The target is a GNAT family acetyltransferase from Sporolactobacillus inulinus.

Target sequence: MSLIDESGIKLGIFWLHLAPVQKEAFIYDFEIYEPFRGHKLGQLAMQNLFDYCRALGICKISLHVFAHNQRAYHVYKKLGFIETDINMTRLLH

Starting binder: MSQIEKIKAKLRKALEALKKARKSGSKKDMKEAMRAMDEARKEAEKAKGSKQAKILRIAQFYMYLLGKNFGKLSDEEVDDTFNLFEDFLKSN

Folding the sequences together gives this model.
């Protein structure tokens, strides 16, 4: 199944998949202007998205973050995201 | 007037309207600020593919968020954010 084929939309600074029938949303990406990075308005942008989704009956918002992107990971944790899956690799010699 | 200059002009108008709404606290002034921001958004969307217009559109969205969240920010945080937008509009 291709998430992009099912209605990626641009909402403000967010690129999203909205599935209101399934009560789910997925964040593909979002835009940031560097002077606003780490600014409180970025957190408020996410909370604004949560409120919008909640009004649509959405009860779950998901995203994917690469393990090496610790800055984004910590931001998402502060915003209340929880890990549901962790992909792990062991290199064999 | 260039597309970028049109967008910047509308963003500056929106910023001044937002400052007025913060000072007055009135619903009328807030509605006017929201209209000014929507006009800036529409102007920015006309500039397809422009990197500078994209940055201005992002700034417009953060300006909108500031207006929607005055009550969650201290007066100092709001003033600092207004100054950030002023600096941004001078630089871009």
């Amino acid at each position: 199944m291709s998430l992009i084929d099912e209605s990626g939309i641009k909402l403000g600074i967010f690129w999203l998949h909205l599935a209101p029938v399934q009560k789910e949303a997925f964040i593909y990406d979002f835009e940031i202007y560097e002077p606003f990075r780490g600014h409180k308005l970025g957190q408020l942008a996410m909370q604004n998205l949560f409120d919008y989704c909640r009004a649509l009956g959405i009860c779950k918002i998901s995203l994917h973050v690469f393990a090496h992107n610790q800055r984004a990971y910590h931001v998402y944790k502060k915003l209340g995201f929880i890990e549901t899956d962790i992909n792990m690799t062991r290199l064999l010699h | 007037m260039s597309q970028i200059e049109k967008i910047k002009a509308k963003l500056r108008k929106a910023l001044e309207a937002l400052k007025k709404a913060r000072k007055s606290g009135s619903k009328k002034d807030m509605k006017e600020a929201m209209r000014a921001m929507d006009e800036a958004r529409k102007e920015a969307e006309k500039a397809k593919g422009s990197k500078q217009a994209k940055i201005l559109r992002i700034a417009q969205f953060y300006m909108y968020l500031l207006g929607k969240n005055f009550g969650k920010l201290s007066d100092e945080e709001v003033d600092d954010t207004f100054n950030l937008f002023e600096d941004f509009l001078k630089s871009n």

Every structure and outcome here is computed, so each verdict reflects a prediction and not an assay.

## Mutant 1: L65R+E77K

Binder L65, on helix 3, packs against target A45 and N48, while E77, on helix 4, salt-bridges target K40. Flag on this pair: possible predicted affinity loss. No reliable pose emerges. Burying arginine and facing K40 with another positive charge could each be costly.

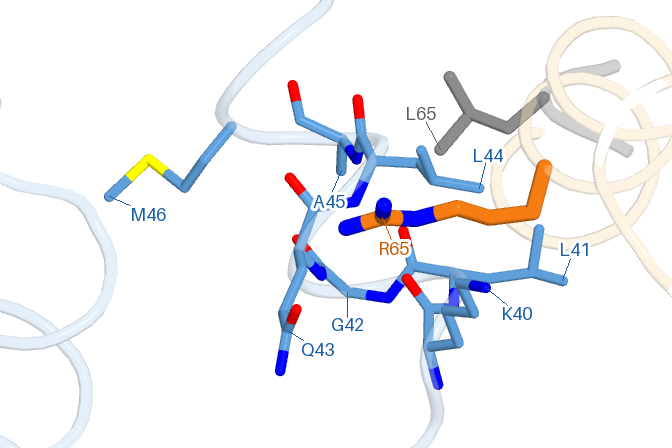
L65R laid onto the earlier pose near target L41, L44 and A45, with the old side chain gray, the new one orange and the target blue. Here and below, any dashes link polar atoms that lie close in one sampled model; the discussion ignores those that don't recur across predictions.

## Mutant 2: K54N+L65Y

Binder K54 salt-bridges target E31, and L65 sits against A45 and N48. Carrying these edits, the binder is predicted to attach less firmly. Its placement becomes uncertain. Asparagine gives up the charge pairing, and tyrosine may be too bulky against the target helix.

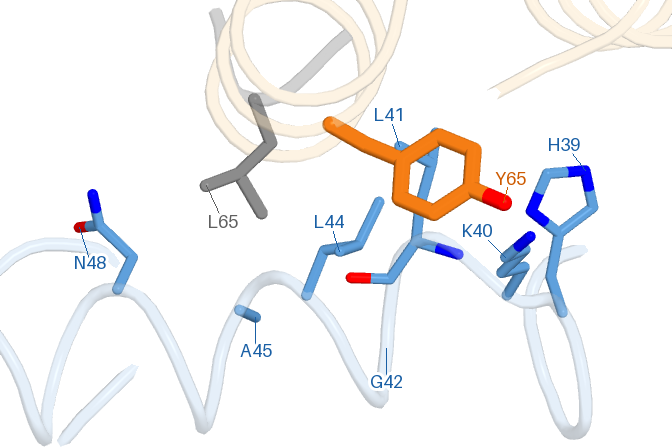
L65Y laid onto the earlier pose near target L44, A45 and N48.

## Mutant 3: F61H+F85L

Binder F61 covers target G12 and I13, and F85 meets F36. Predicted binding goes down, with no dependable pose. Glycine leaves room for a ring to lie close, and the more polar histidine may suit that spot poorly, though the smaller L85 could also be responsible.

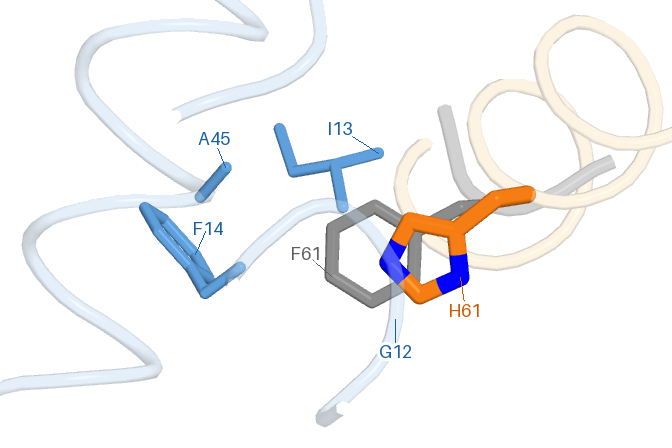
F61H beside target G12, I13, F14 and A45.

## Mutant 4: R57V

Binder R57 salt-bridges target E31 but also lies near the positive K10. Flag on R57V: possible no-op for predicted affinity, so the incumbent stays. Valine makes no steady contact, and target Y33 gains packing from binder I58 while losing its hydrogen bond to N92. Removing an attraction and a repulsion together may roughly cancel.

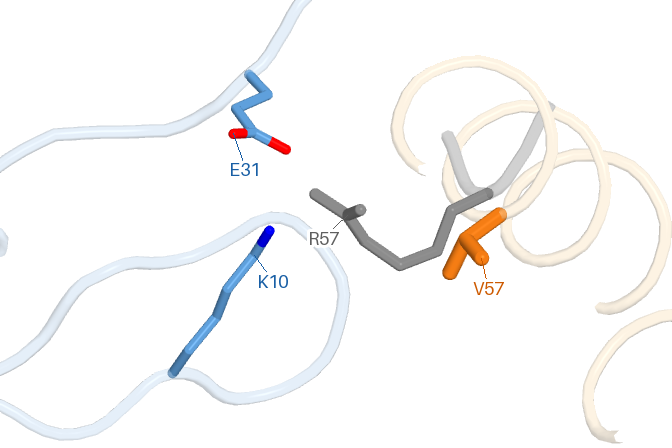
R57V with target K10 and E31.

## Mutant 5: L73Q

Binder L73, in the loop between helices 3 and 4, rests on target K40. With L73Q, the binder is expected to attach about as firmly, and the edit is not kept. Glutamine only grazes target L44. Binder K54, K72 and T81 lose interactions, but A59 and F88 reach target F36, which may compensate.

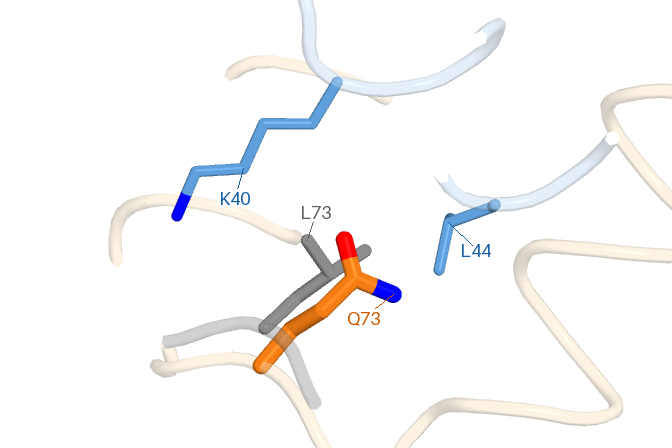
L73Q with target K40 and L44.

## Mutant 6: R57K+Y62L+T81H+F88A

Binder R57 pairs with target E31, Y62 packs against F36 and L41, T81 against H39, and F88 against Y33. Modelled binding drops, and the complex has no trustworthy arrangement. Since position 57 tolerates valine, the lost rings or the bulkier H81 are likelier causes than the lysine.

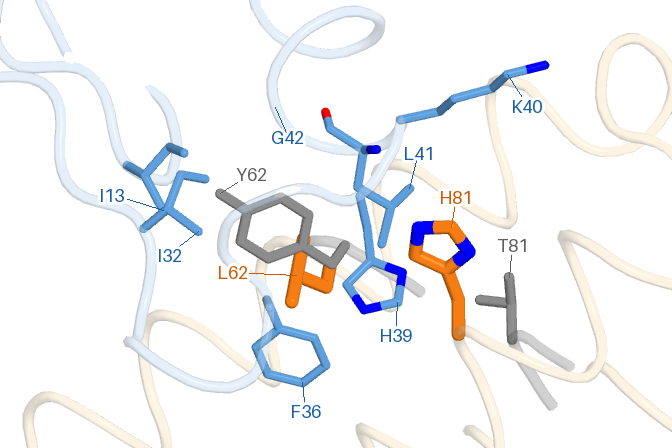
Y62L+T81H near target F36, H39 and L41.

## Mutant 7: K72I+L73P

Binder K72 makes a backbone hydrogen bond to target K40, which L73 also touches. Flag on the pair: possible loss of predicted affinity. The binder cannot be placed with confidence. Proline beside a branched isoleucine may distort the turn out of helix 3.

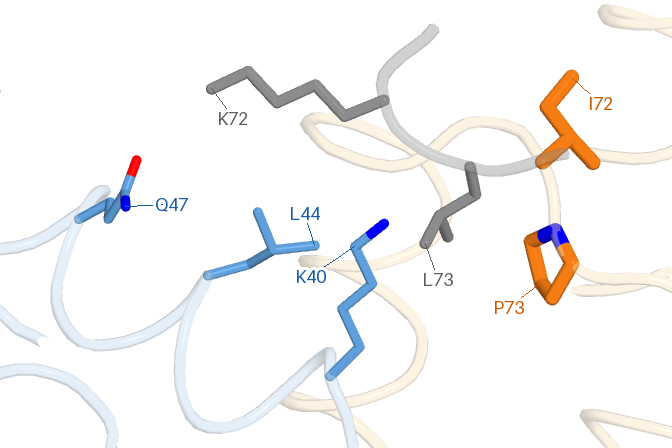
K72I+L73P laid onto the earlier pose near target K40, L44 and Q47.

## Mutant 8: R57D+Y62D

Binder R57 pairs with target E31, and Y62 lies on F36 and L41. Carrying both aspartates, the binder should attach less firmly, according to the prediction. No clear pose results. D57 could repel E31, and D62 would bury a charge on a hydrophobic patch.

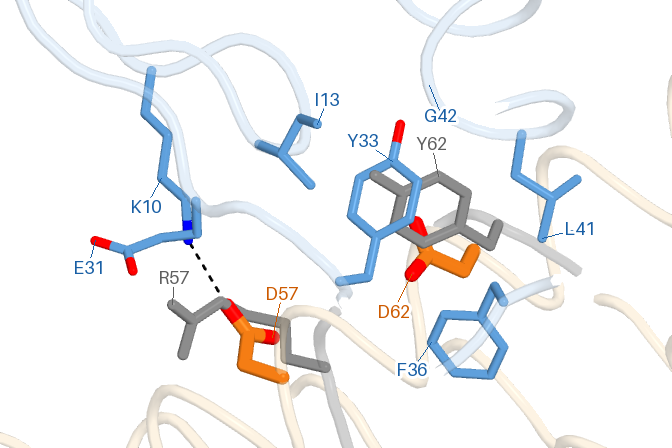
R57D+Y62D near target K10, E31, F36 and L41.

## Mutant 9: L73R+L84A

Binder L73 touches target K40, and L84, on helix 4, touches F36. Computed binding falls, leaving the pose unresolved. Arginine brings like charge toward K40, while alanine is probably too short to cover F36.

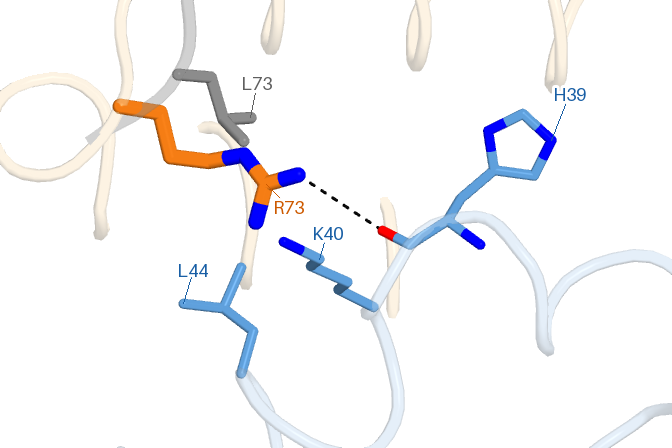
L73R near target H39, K40 and L44.

## Mutant 10: L65K+N69F

Binder L65 packs against target A45 and N48, and N69, a turn further along, against L44. Flag on these edits: possible predicted affinity loss. Again there is no convincing pose. Lysine, like arginine, may be unwelcome at 65, though crowding by F69 cannot be excluded.

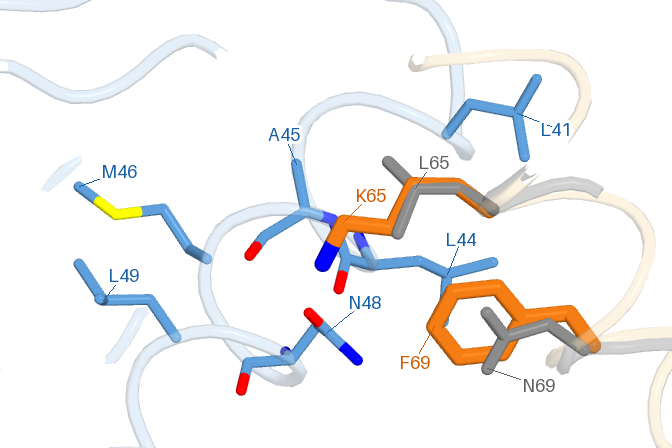
L65K+N69F laid onto the earlier pose near target L44, A45 and N48.

## Mutant 11: L73D+L84Y

The edited binder leucines contact target K40 and F36, respectively. With this pair, the binder is predicted to hold on less firmly. Although aspartate could in principle pair with K40, no settled pose supports that. A charge in the loop or extra bulk at 84 may be the trouble.

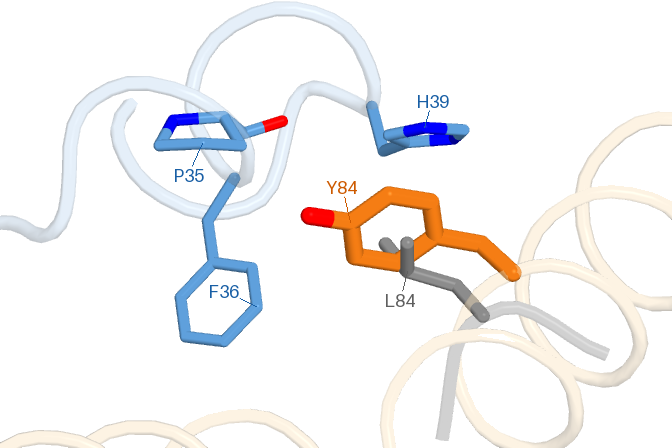
L84Y beside target P35, F36 and H39.

## Mutant 12: L65I+F88L

Binder L65 lies against target A45 and N48, and F88 against Y33. Predicted binding goes up sharply, making this the incumbent. I65 keeps leucine's partners and adds target L44, which binder L73 now reaches too. L88 still meets Y33, while the K54 salt bridge and N92 hydrogen bond disappear. Isoleucine's branched shape may fit the target helix better, but neither edit is tested alone.

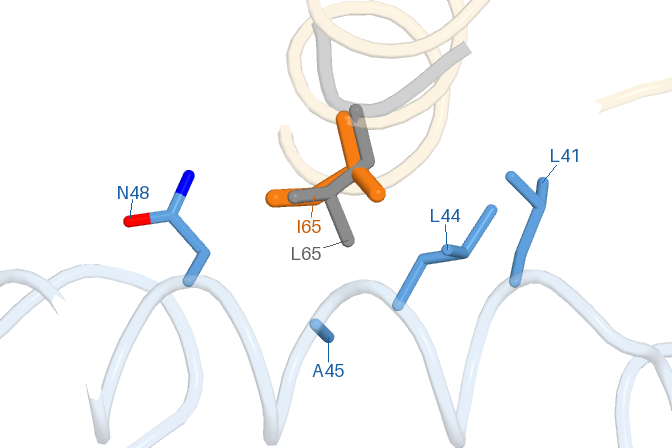
L65I with target L41, L44, A45 and N48.

## Mutant 13: T81I

In the incumbent, binder T81 packs against target H39 and hydrogen-bonds to it. Flag on T81I: possible predicted affinity gain, and the edit is carried forward. Isoleucine keeps the H39 packing and extends to L41. Binder I58, A59 and Y62 pick up contacts, while L66 leaves L41 and K72 loses its backbone hydrogen bond. Hydrophobic coverage here seems worth more than threonine's hydroxyl.

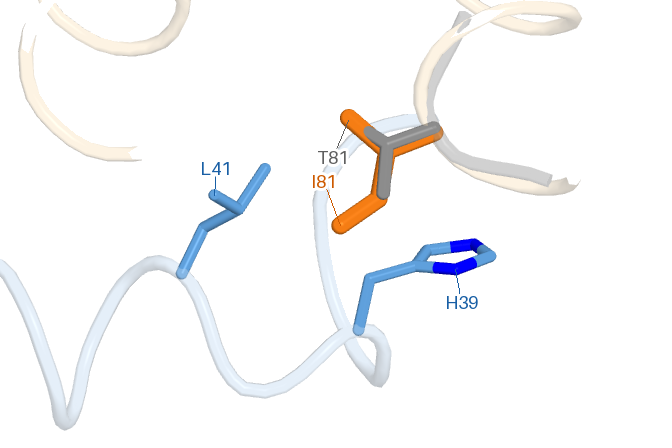
T81I with target H39 and L41.

## Mutant 14: Q52K+Y64A+L66V+L88F

Binder Q52 and L66 have no steady target contact, Y64 just brushes target N48, and L88 meets Y33. Carrying all four edits, the binder is expected to attach more firmly, so it becomes the incumbent. The restored F88 spans Y33 and F36, V66 grazes L41, and K52 and A64 make no lasting contact. Aromatic packing is a plausible explanation, but the other edits could contribute by steadying the binder.

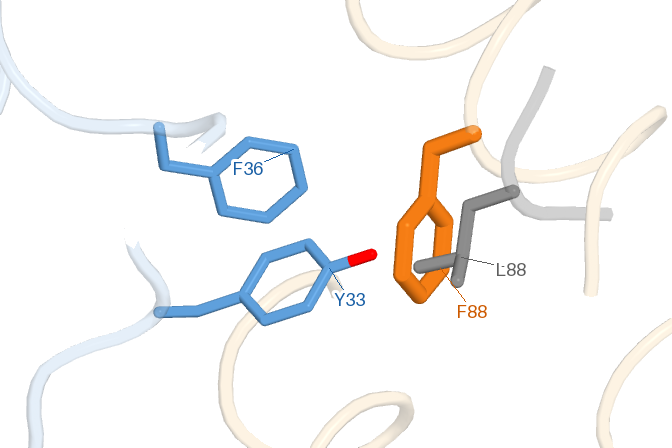
L88F with target Y33 and F36.

## Mutant 15: F61H+E77L+I81L+L84I

Binder F61 now covers target G12, I13 and A45, and E77 salt-bridges K40. I81 meets H39 and L41, and L84 meets F36 and H39. Modelled binding goes down steeply, with no credible pose. F61H appears in another losing combination, making it a suspect, but the lost salt bridge and reshaped helix 4 side chains could matter as much.

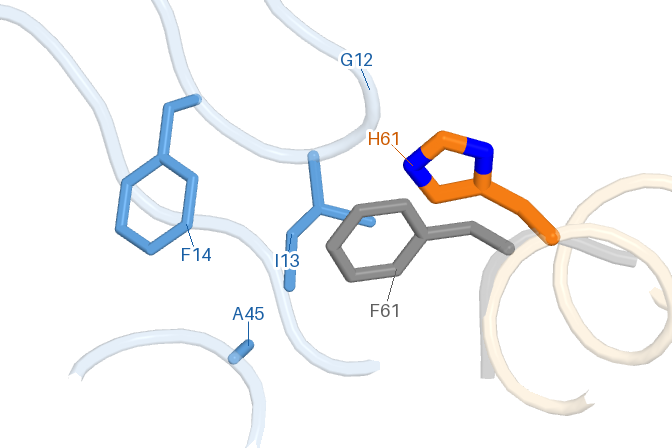
F61H near target G12, I13, F14 and A45.

## Mutant 16: K54Q+L73M+L84Y+F88I

Binder K54 packs against target E31, L73 against K40 and L44, L84 against F36 and H39, and F88 against Y33 and F36. Flag on this set: possible large loss of predicted affinity. Q54 hydrogen-bonds to E31, Y84 adds P35, and I88 keeps the same partners. M73 lets go of K40, and binder K72 leaves L44. Looser packing around the loop may contribute, but the contacts hardly explain so large a drop.

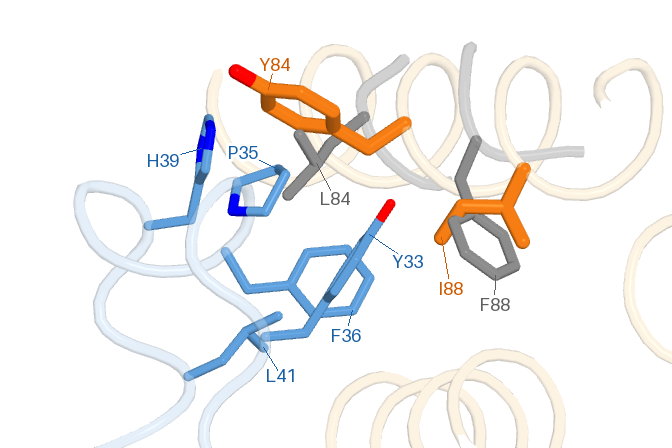
L84Y+F88I near target Y33, P35, F36 and H39.

## Mutant 17: Y62F+I65L+I81T+L84F

Binder Y62 lies on target F36 and L41, I65 on L44, A45 and N48, I81 on H39 and L41, and L84 on F36 and H39. With these edits, the binder is predicted to attach far less firmly. F62 adds I13, F84 adds P35, L65 keeps the same partners, and binder K72 gains a salt bridge to target D51. However, T81 only skims H39 and L41, binder L73 loses K40, and F85 loses F36. Undoing T81I probably hurts, given mutant 13, and a ring at 84 may displace its neighbor.

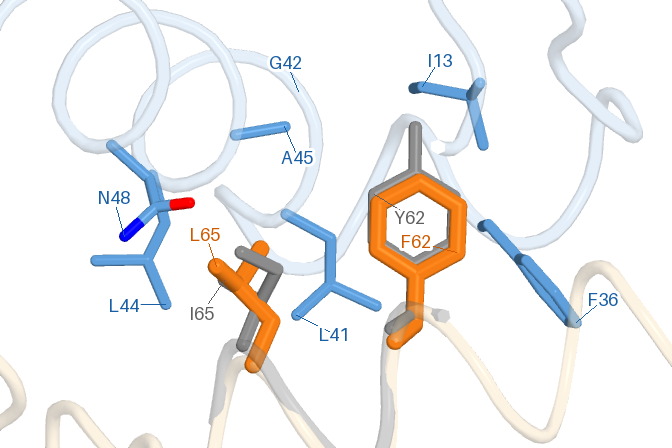
Y62F+I65L near target I13, F36, L41, L44 and A45.

## What the predictions favor

The best design is mutant 14, predicted to bind far better than the start, with a confidently modelled interface. Its net edits are Q52K+Y64A+L65I+L66V+T81I.

Final binder: MSQIEKIKAKLRKALEALKKARKSGSKKDMKEAMRAMDEARKEAEKAKGSKKAKILRIAQFYMAIVGKNFGKLSDEEVDDIFNLFEDFLKSN

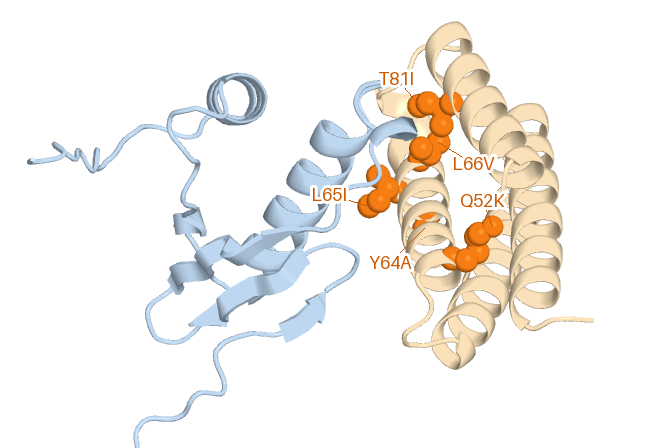
The final complex, with the target pale blue, the binder pale orange and side chains that differ from the start as orange spheres.

The predictions favor close hydrophobic packing from binder helices 3 and 4. Aromatics suit binder 61, over target G12 and I13, and binder 62, 85 and 88, around target Y33, F36 and L41, although leucine at 88 also appears in an improved design. Binder I55, I58, A59 and L84 complete that patch.

Isoleucine is favored at binder 81, against target H39 and L41, the only gain traced to a single edit. It also appears to suit 65, against target L44, A45 and N48. At the edge, binder E77 complements target K40, while R57 and L73 each tolerate a substitution made alone.

The changes to avoid are charges or rings at 65, histidine at 61, replacing Y62 or L84, removing the acid at 77, and proline or charges at 73. These warnings all come from combined edits, so the blame on any one is tentative. New contacts alone are a poor guide, since mutants 16 and 17 both add some and still fall far behind in predicted binding.